# Mutating a minibinder against a gamma-glutamylcyclotransferase family protein

A tryptophan on a target helix, just past a proline and a glycine, was the most distinctive residue of this site. The target was a gamma-glutamylcyclotransferase family protein from Gammaproteobacteria, and its partner was a helical minibinder of 84 residues. All structures and binding effects described here came from prediction, and none was measured at the bench.

Target sequence: MTSTVLTFFYGGLINQRMLDRLGVNPTHREKAVLSGYGLTISPYVNLKREQLGTVFGQIMSVSHDELTKIYQQLKVKYLPQAVSVADSNGQQVAALCYIAPHMDRGIAEYDHVWMLLEAAQQNGFPGWYLELIQSFMPPQGTK

Starting binder: SEEDELIDAQIERVGRRVSRLISGGYSGAVKKLVDRLFRAIRKAAKDANEDQVEALIPINQLLIEVLAYLWKNHDNGSSSFSVN

In silico complex, binder last:
């Protein structure tokens, strides 16, 4: 039995199509909310400390090999840290959360933002959060 | 502190009313209200001092709990208002 770790995802991996593309098969998956942070996408998803910030996403039980596969191939280095998130019952649980300590500012790719927006809509995240995600769309709005 | 206790009491009253509305089939209206309240908290927090932020934390947590309750009951705002 491969050991897994509970991880909070707030980017494209909460979209099933991205999980399929990367071959990631969580053994547990549910909606979750992280307080005290705000979402940024410039050019890749990241989190900044923000009092009363609220980030919507999912917690997933994934293997360490799957985590390595996800993050080793990225152009930006993300580091895990422990966070407390509200699960789908509103209960606080401990999870890993990958945050990039350094990211050169850039313009997000349309498909990247779209993948997250699609999943956020399907998960029923609040309208203000959908608008926040949309605000990161590149100026050239056409595909 | 006395103002904080009054705020806490109002939050509990709101929470009980929201629960009744969800049970009564108004989950979509509750979802829209939660969205408006999140926006109000974010707007208020932009210029808030530390004491004001501490007063907003329990309200933000209540909204997260309401959302979790809505998700648990499988209601989505748009489908709930198809005949509204």
């Amino acid at each position: 039995m491969t050991s897994t770790v509970l991880t909070f995802f707030y980017g494209g991996l909460i979209n099933q199509r991205m999980l399929d593309r990367l071959g990631v098969n969580p053994t547990h998956r549910e909606k979750a909310v992280l307080s005290g942070y705000g979402l940024t996408i410039s050019p890749y998803v990241n989190l900044k400390r923000e009092q009363l910030g609220t980030v919507f996403g999912q917690i997933m039980s994934v293997s360490h090999d799957e985590l390595t596969k996800i993050y080793q191939q990225l152009k930006v280095k993300y580091l895990p840290q422990a966070v407390s998130v509200a699960d789908s019952n509103g209960q606080q649980v401990a999870a890993l959360c990958y945050i990039a300590p350094h990211m050169d500012r850039g313009i997000a790719e349309y498909d990247h933002v779209w993948m997250l927006l699609e999943a956020a809509q399907q998960n029923g995240f609040p309208g203000w959060y959908l608008e926040l995600i949309q605000s990161f769309m590149p100026p050239q709005g056409t595909k | 502190s006395e103002e904080d206790e009054l705020i806490d009491a109002q939050i509990e009253r709101v929470g009980r009313r929201v629960s009744r509305l969800i049970s009564g089939g108004y989950s979509g209206a509750v979802k829209k209200l939660v969205d408006r309240l999140f926006r109000a908290i974010r707007k208020a927090a932009k210029d808030a001092n530390e004491d004001q932020v501490e007063a907003l934390i329990p309200i933000n947590q209540l909204l997260i709990e309401v959302l979790a309750y809505l998700w648990k009951n499988h209601d989505n705002g748009s489908s709930s208002f198809s005949v509204n």

The starting binder used two helices. On helix 2, F38, R39 and R42 gathered around the target's W128, while D35 hydrogen-bonded to the target backbone at G127 and W128. Binder I41 and A45 joined V53, L56 and I57 of helix 3 around the target's loop residue L52. Further along helix 3, I64, L67 and W71 covered a patch that included target V33 and F56.

Each design was built from, and compared with, the best one so far, called the incumbent.

## Design 1: F38D, R42H, A45L

Carrying F38D, R42H and A45L, the binder was predicted to be impaired in binding relative to the incumbent. On helix 2, F38 had rested against target F56, P126 and W128, whereas D38 found no lasting partner. The binder adopted another pose: position 42 left target E50 and W128 for L79 and the P80 backbone, and position 45 left L52 for P80, Q81, A82 and L96. A charge facing a nonpolar patch may have driven the move, but F38D was not tested alone.

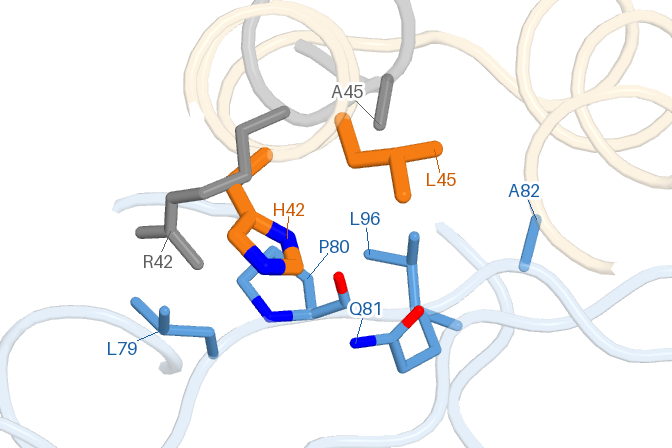
A45L and R42H near target L79, P80, Q81, A82 and L96, with the old binder laid onto the new pose (old side chains gray, new ones orange, target residues blue). Only one of the repeated predictions is pictured each time, with dashes for its possible hydrogen bonds; the text goes by what most predictions agree on, which may be fewer bonds.

## Design 2: R42F, A45L, L56Y

In the R42F, A45L, L56Y mutant, predicted target binding was greatly diminished. Binder R42 had formed a salt bridge with target E50, and A45 and L56 had flanked target L52. The mutant could not be placed reliably. Larger side chains may have crowded L52, although this remained an inference from the old contacts.

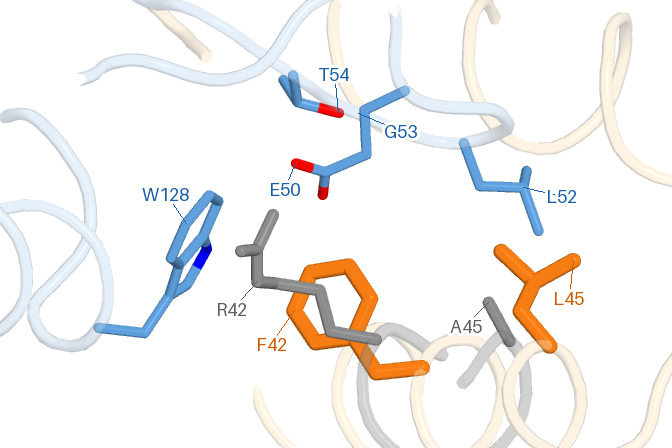
R42F and A45L laid onto the earlier pose, near target E50, L52 and W128.

## Design 3: F38G

F38G made the binder bind the target far worse in the prediction. Glycine removed the ring that had touched target F56, P126 and W128, and no dependable pose emerged. Lost nonpolar packing was the likely cause, and the flexibility of glycine may also have loosened helix 2.

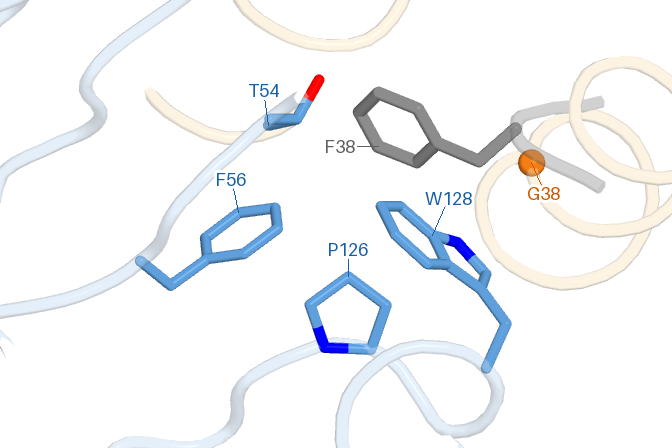
F38G beside target T54, F56, P126 and W128.

## Design 4: F38Y, R42H, A68P

When F38Y, R42H and A68P were introduced, the computed verdict for binding was severe impairment. Binder F38 and R42 had both leaned on target W128, while A68 had only grazed the target's D87 to G90 stretch. The new pose was too uncertain to read. Either altered packing at W128 or a proline disrupting helix 3 could have contributed.

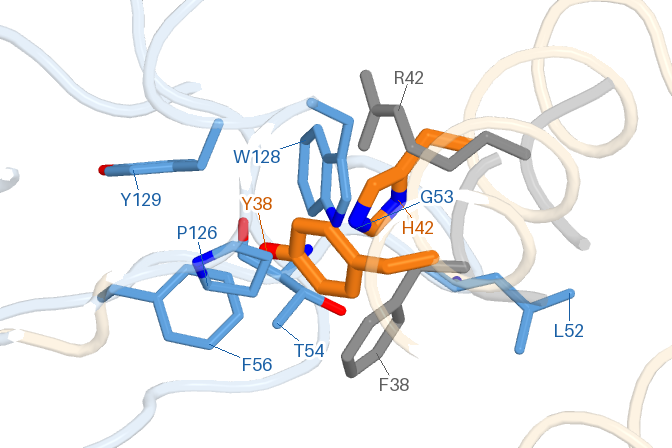
R42H and F38Y laid onto the earlier pose, near target T54, F56, P126 and W128.

## Design 5: R42F, Q61F, I64M

Computationally, the binder carrying R42F, Q61F and I64M bound very unfavorably compared with the incumbent. Phenylalanine could not reproduce the salt bridge from R42 to target E50. On helix 3, Q61 had brushed target S35 and Q92, and I64 had sat against V33. With no trustworthy model of the new complex, the three effects could not be separated.

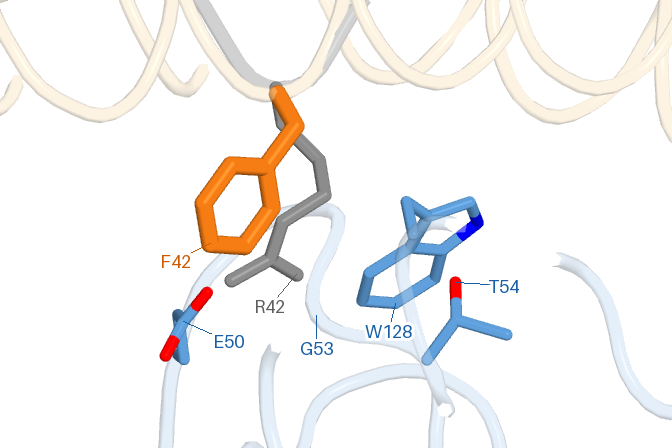
R42F laid onto the earlier pose, near target E50, G53, T54 and W128.

## Design 6: R42L

Predicted affinity after R42L stood below that of the incumbent. Leucine still touched target W128, but the salt bridge to E50 disappeared, as did the contact between binder I57 and target L52. This suggested that arginine's reach or charge offered something beyond nonpolar packing.

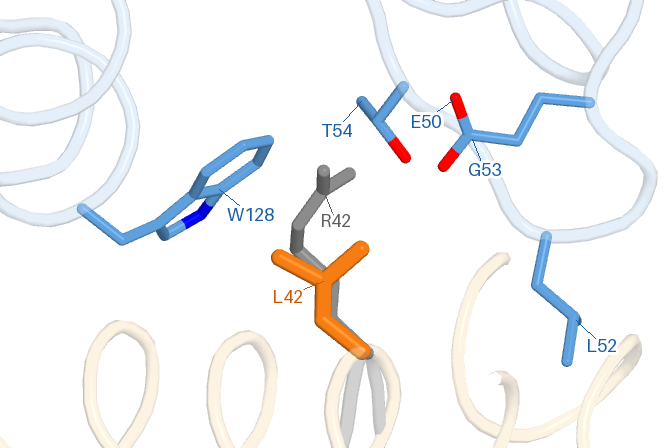
R42L among target E50, L52, T54 and W128.

## Design 7: I64F, A68K, K72Q

With I64F, A68K and K72Q, the binder was strongly impaired in modelled binding relative to the incumbent. All three lay on helix 3, where I64 had met target V33, and A68 and K72 had skimmed the loop around target N89. The prediction did not settle on a pose. A rigid ring at 64 or a long, charged side chain at 68 may have fitted poorly.

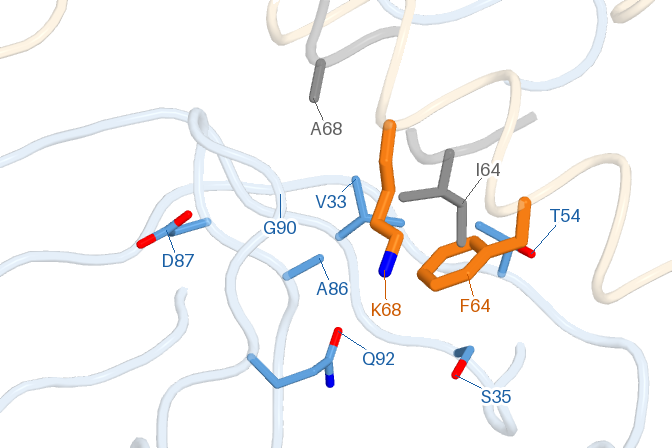
I64F and A68K near target V33, S35, T54, D87 and G90.

## Design 8: K31M, R39E, N76K

For the K31M, R39E, N76K mutant, computed target binding was sharply diminished. Binder K31 and N76 had made no persistent contact, but R39 had lain against target W128 and paired with E131. No credible pose remained. Repulsion between the new E39 and target E131 was a plausible cause, though it was not isolated.

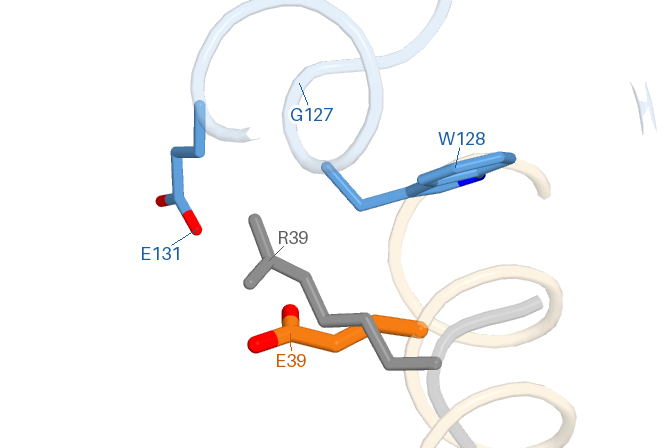
R39E beside target G127, W128 and E131.

## Design 9: D35M, R39I, K72L

Together, D35M, R39I and K72L were predicted to make the binder bind far worse. The nonpolar replacements could supply neither D35's hydrogen bonds to the target backbone nor R39's salt bridge to target E131. Binder K72 had scarcely reached target N89. The complex was left unresolved, so the loss of polar pairing on helix 2 was only a likely explanation.

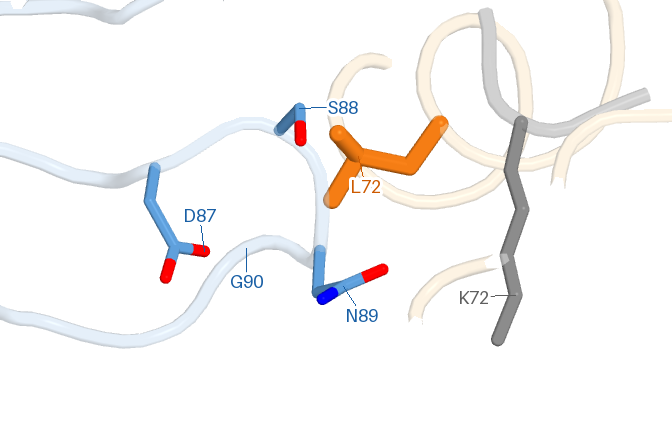
K72L laid onto the earlier pose, near target D87, S88, N89 and G90.

## Design 10: N60R

When N60R was introduced, the predicted verdict for binding was a large improvement. On helix 3, N60 had hydrogen-bonded to target T54. Arginine instead lay against target S35 and L52 and bonded to the backbone of G53. Its length probably let it deliver a hydrogen bond to a carbonyl that asparagine could not reach.

Elsewhere, binder F38 gained contact with target T54, and W71 bonded to the backbone of target G124. The salt bridge from R42 to target E50 was lost, as was the contact of I57 with target L52, so neither appeared indispensable. This design became the incumbent.

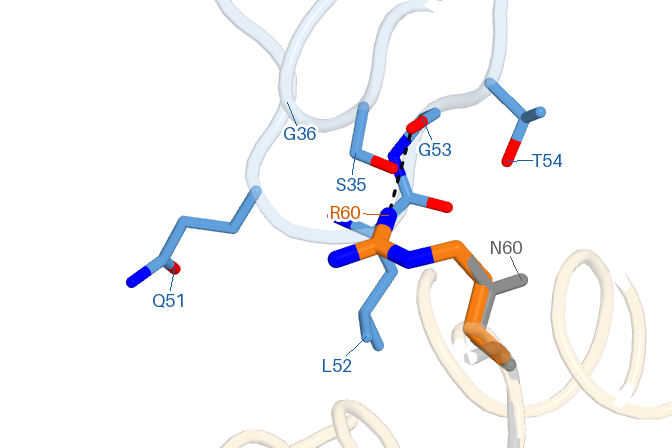
N60R among target S35, L52, G53 and T54.

## Design 11: Y26P, V30D, A68I

Computationally, the binder carrying Y26P, V30D and A68I bound favorably compared with the incumbent. A68 had by now come to rest on target N89, and isoleucine spread that contact across S88, N89 and G90. Binder I57 regained target L52, while F38 lost T54 and R60 lost S35.

Binder loop positions 26 and 30 had no stable target contact before or after. Fuller coverage by I68 was therefore the simplest reading, although an indirect effect of the loop mutations was not excluded. All three were carried forward with N60R.

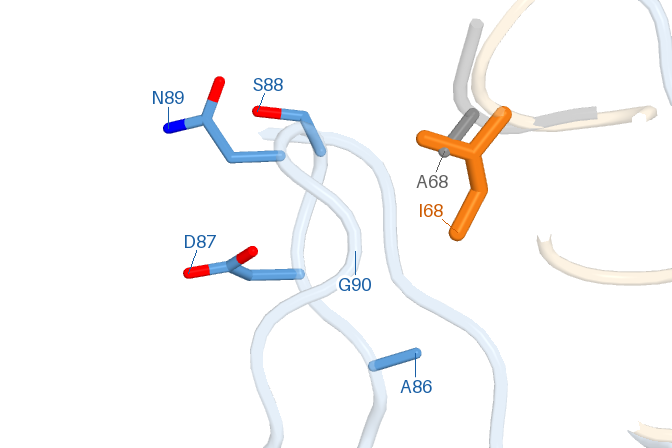
A68I beside target A86, D87, S88, N89 and G90.

## Design 12: Q10K, V53T, D75G

Expected affinity after Q10K, V53T and D75G stood far below that of the incumbent. Of these binder residues, only V53 on helix 3 had consistently touched the target, at Q51 and L52. The mutant's position on the target was uncertain. Threonine resembles valine in shape, but its hydroxyl may have suited the leucine contact poorly.

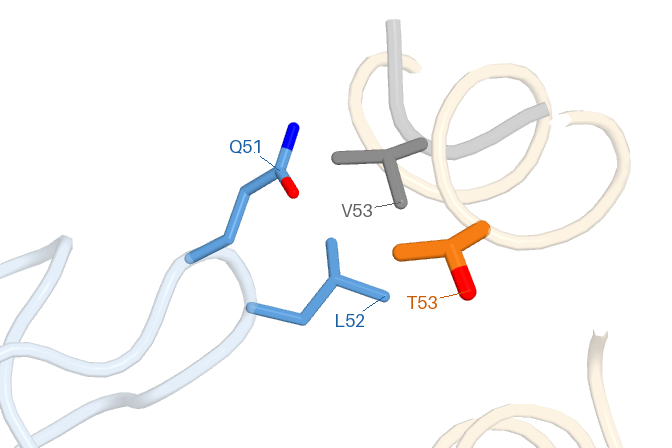
V53T beside target Q51 and L52.

## Design 13: F38Y

Carrying F38Y, the binder was heavily impaired in predicted binding relative to the incumbent. Phenylalanine had touched target P126 and W128, whereas tyrosine kept only W128. Binder D35 also stopped packing against target G127. The site seemed to have little room for an added hydroxyl, even on an otherwise identical ring.

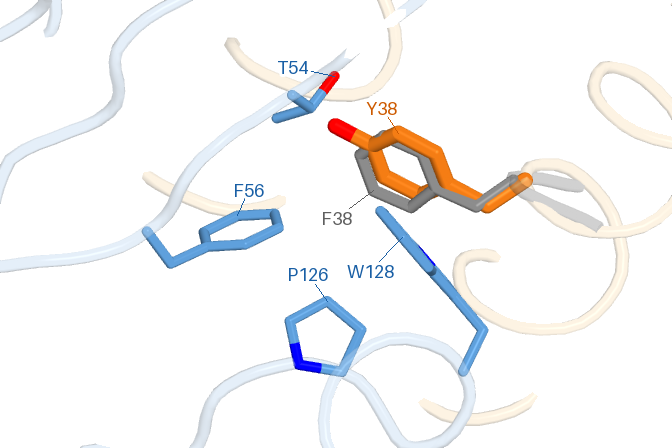
F38Y among target T54, F56, P126 and W128.

## Design 14: D35L, I57N, V83M

In the D35L, I57N, V83M mutant, modelled target binding was greatly diminished. Leucine could not make D35's hydrogen bonds to the backbone of target G127 and W128, and I57N put a polar group where isoleucine had met target L52. Binder V83, in a loop, had lacked a regular partner. No reliable arrangement was found, and either interface mutation could have been responsible.

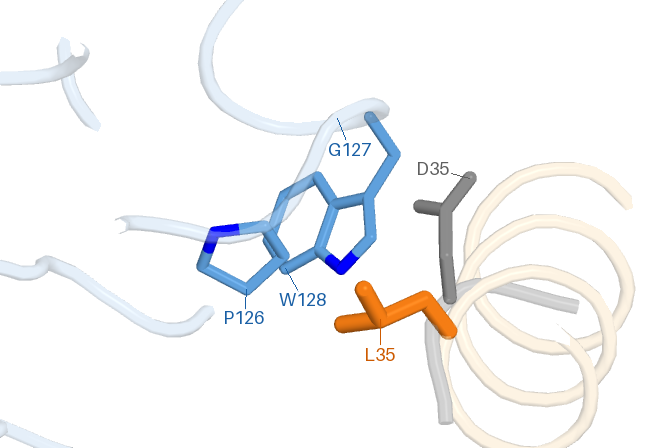
D35L beside target P126, G127 and W128.

## Design 15: R60E

R60E made the binder bind the target worse in the prediction. Arginine had hydrogen-bonded to the backbone of target L52 and G53. Glutamate still touched L52 but bonded to T54, as the original asparagine had. Binder A45 also lost target L52, and I64 lost T54. The three residues tried here suggested that a long donor reaching the loop backbone was worth more than a bond to T54.

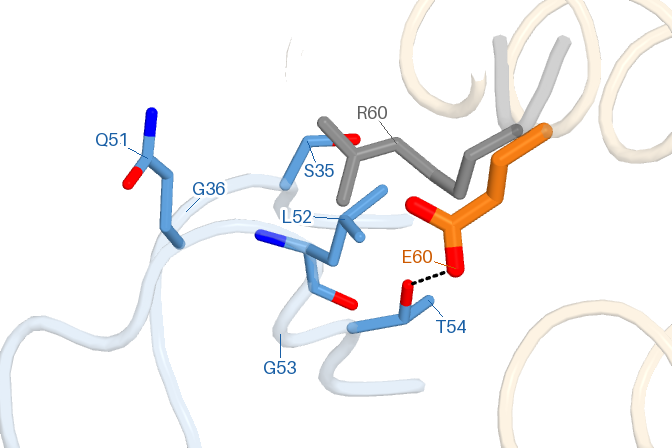
R60E among target S35, L52, G53 and T54.

## Design 16: I7V, K32R, V53T

When I7V, K32R and V53T were introduced, the computed verdict for binding was severe impairment. Binder I7 and K32 had made no sustained target contact, V53 had met target Q51 and L52, and the mutant yielded no convincing pose. A second large loss with different companions strengthened the case against V53T, although effects of those companions on the binder's fold remained possible.

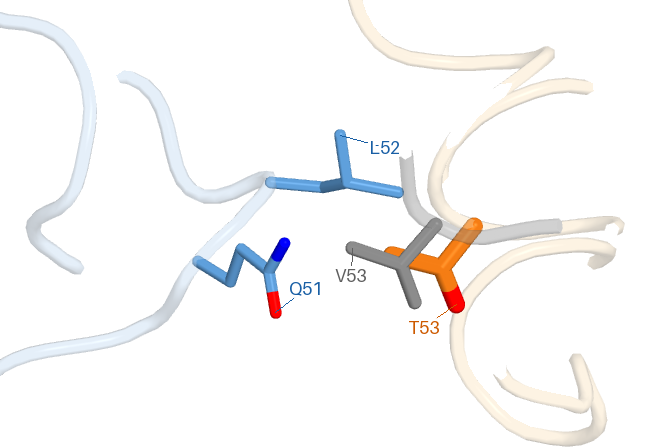
V53T next to target Q51 and L52.

## The resulting binder

The best design carried Y26P, V30D, N60R and A68I. It was predicted to bind far better than the starting binder, and its interface was modelled with confidence. In it, the unchanged binder residues Q61 and K72 also hydrogen-bonded to target S35 and N89, respectively.

Final binder: SEEDELIDAQIERVGRRVSRLISGGPSGADKKLVDRLFRAIRKAAKDANEDQVEALIPIRQLLIEVLIYLWKNHDNGSSSFSVN

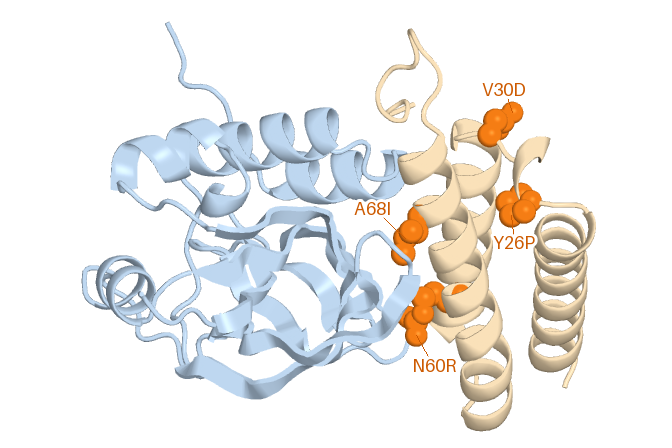
The whole final complex, with the target pale blue, the binder pale orange and side chains that differ from the start as orange spheres.

## What this target wants from a binder

Around target P126 and W128, the predictions favored phenylalanine at binder position 38, where glycine and tyrosine each caused a large loss. They also preferred arginine to leucine at 42. Aspartate at 35 for the target backbone and arginine at 39 for target E131 looked worth keeping, although both were changed only in combinations.

At the target's L52 loop, the clearest preference was for arginine at binder position 60, a long side chain able to donate hydrogen bonds to the backbone. The favored design surrounded L52 with aliphatic residues at 45, 53, 56 and 57. It kept I64, L67 and W71 over the target's V33 and F56 patch, and it probably benefited from isoleucine at 68 against the N89 loop.

The predictions argued against altering the ring at 38 or placing an acid at 60. More tentatively, since these mutations came in groups, they disfavored polar or bulky substitutions in the aliphatic cluster around target L52, and removal or reversal of the binder's charges at 35 and 39.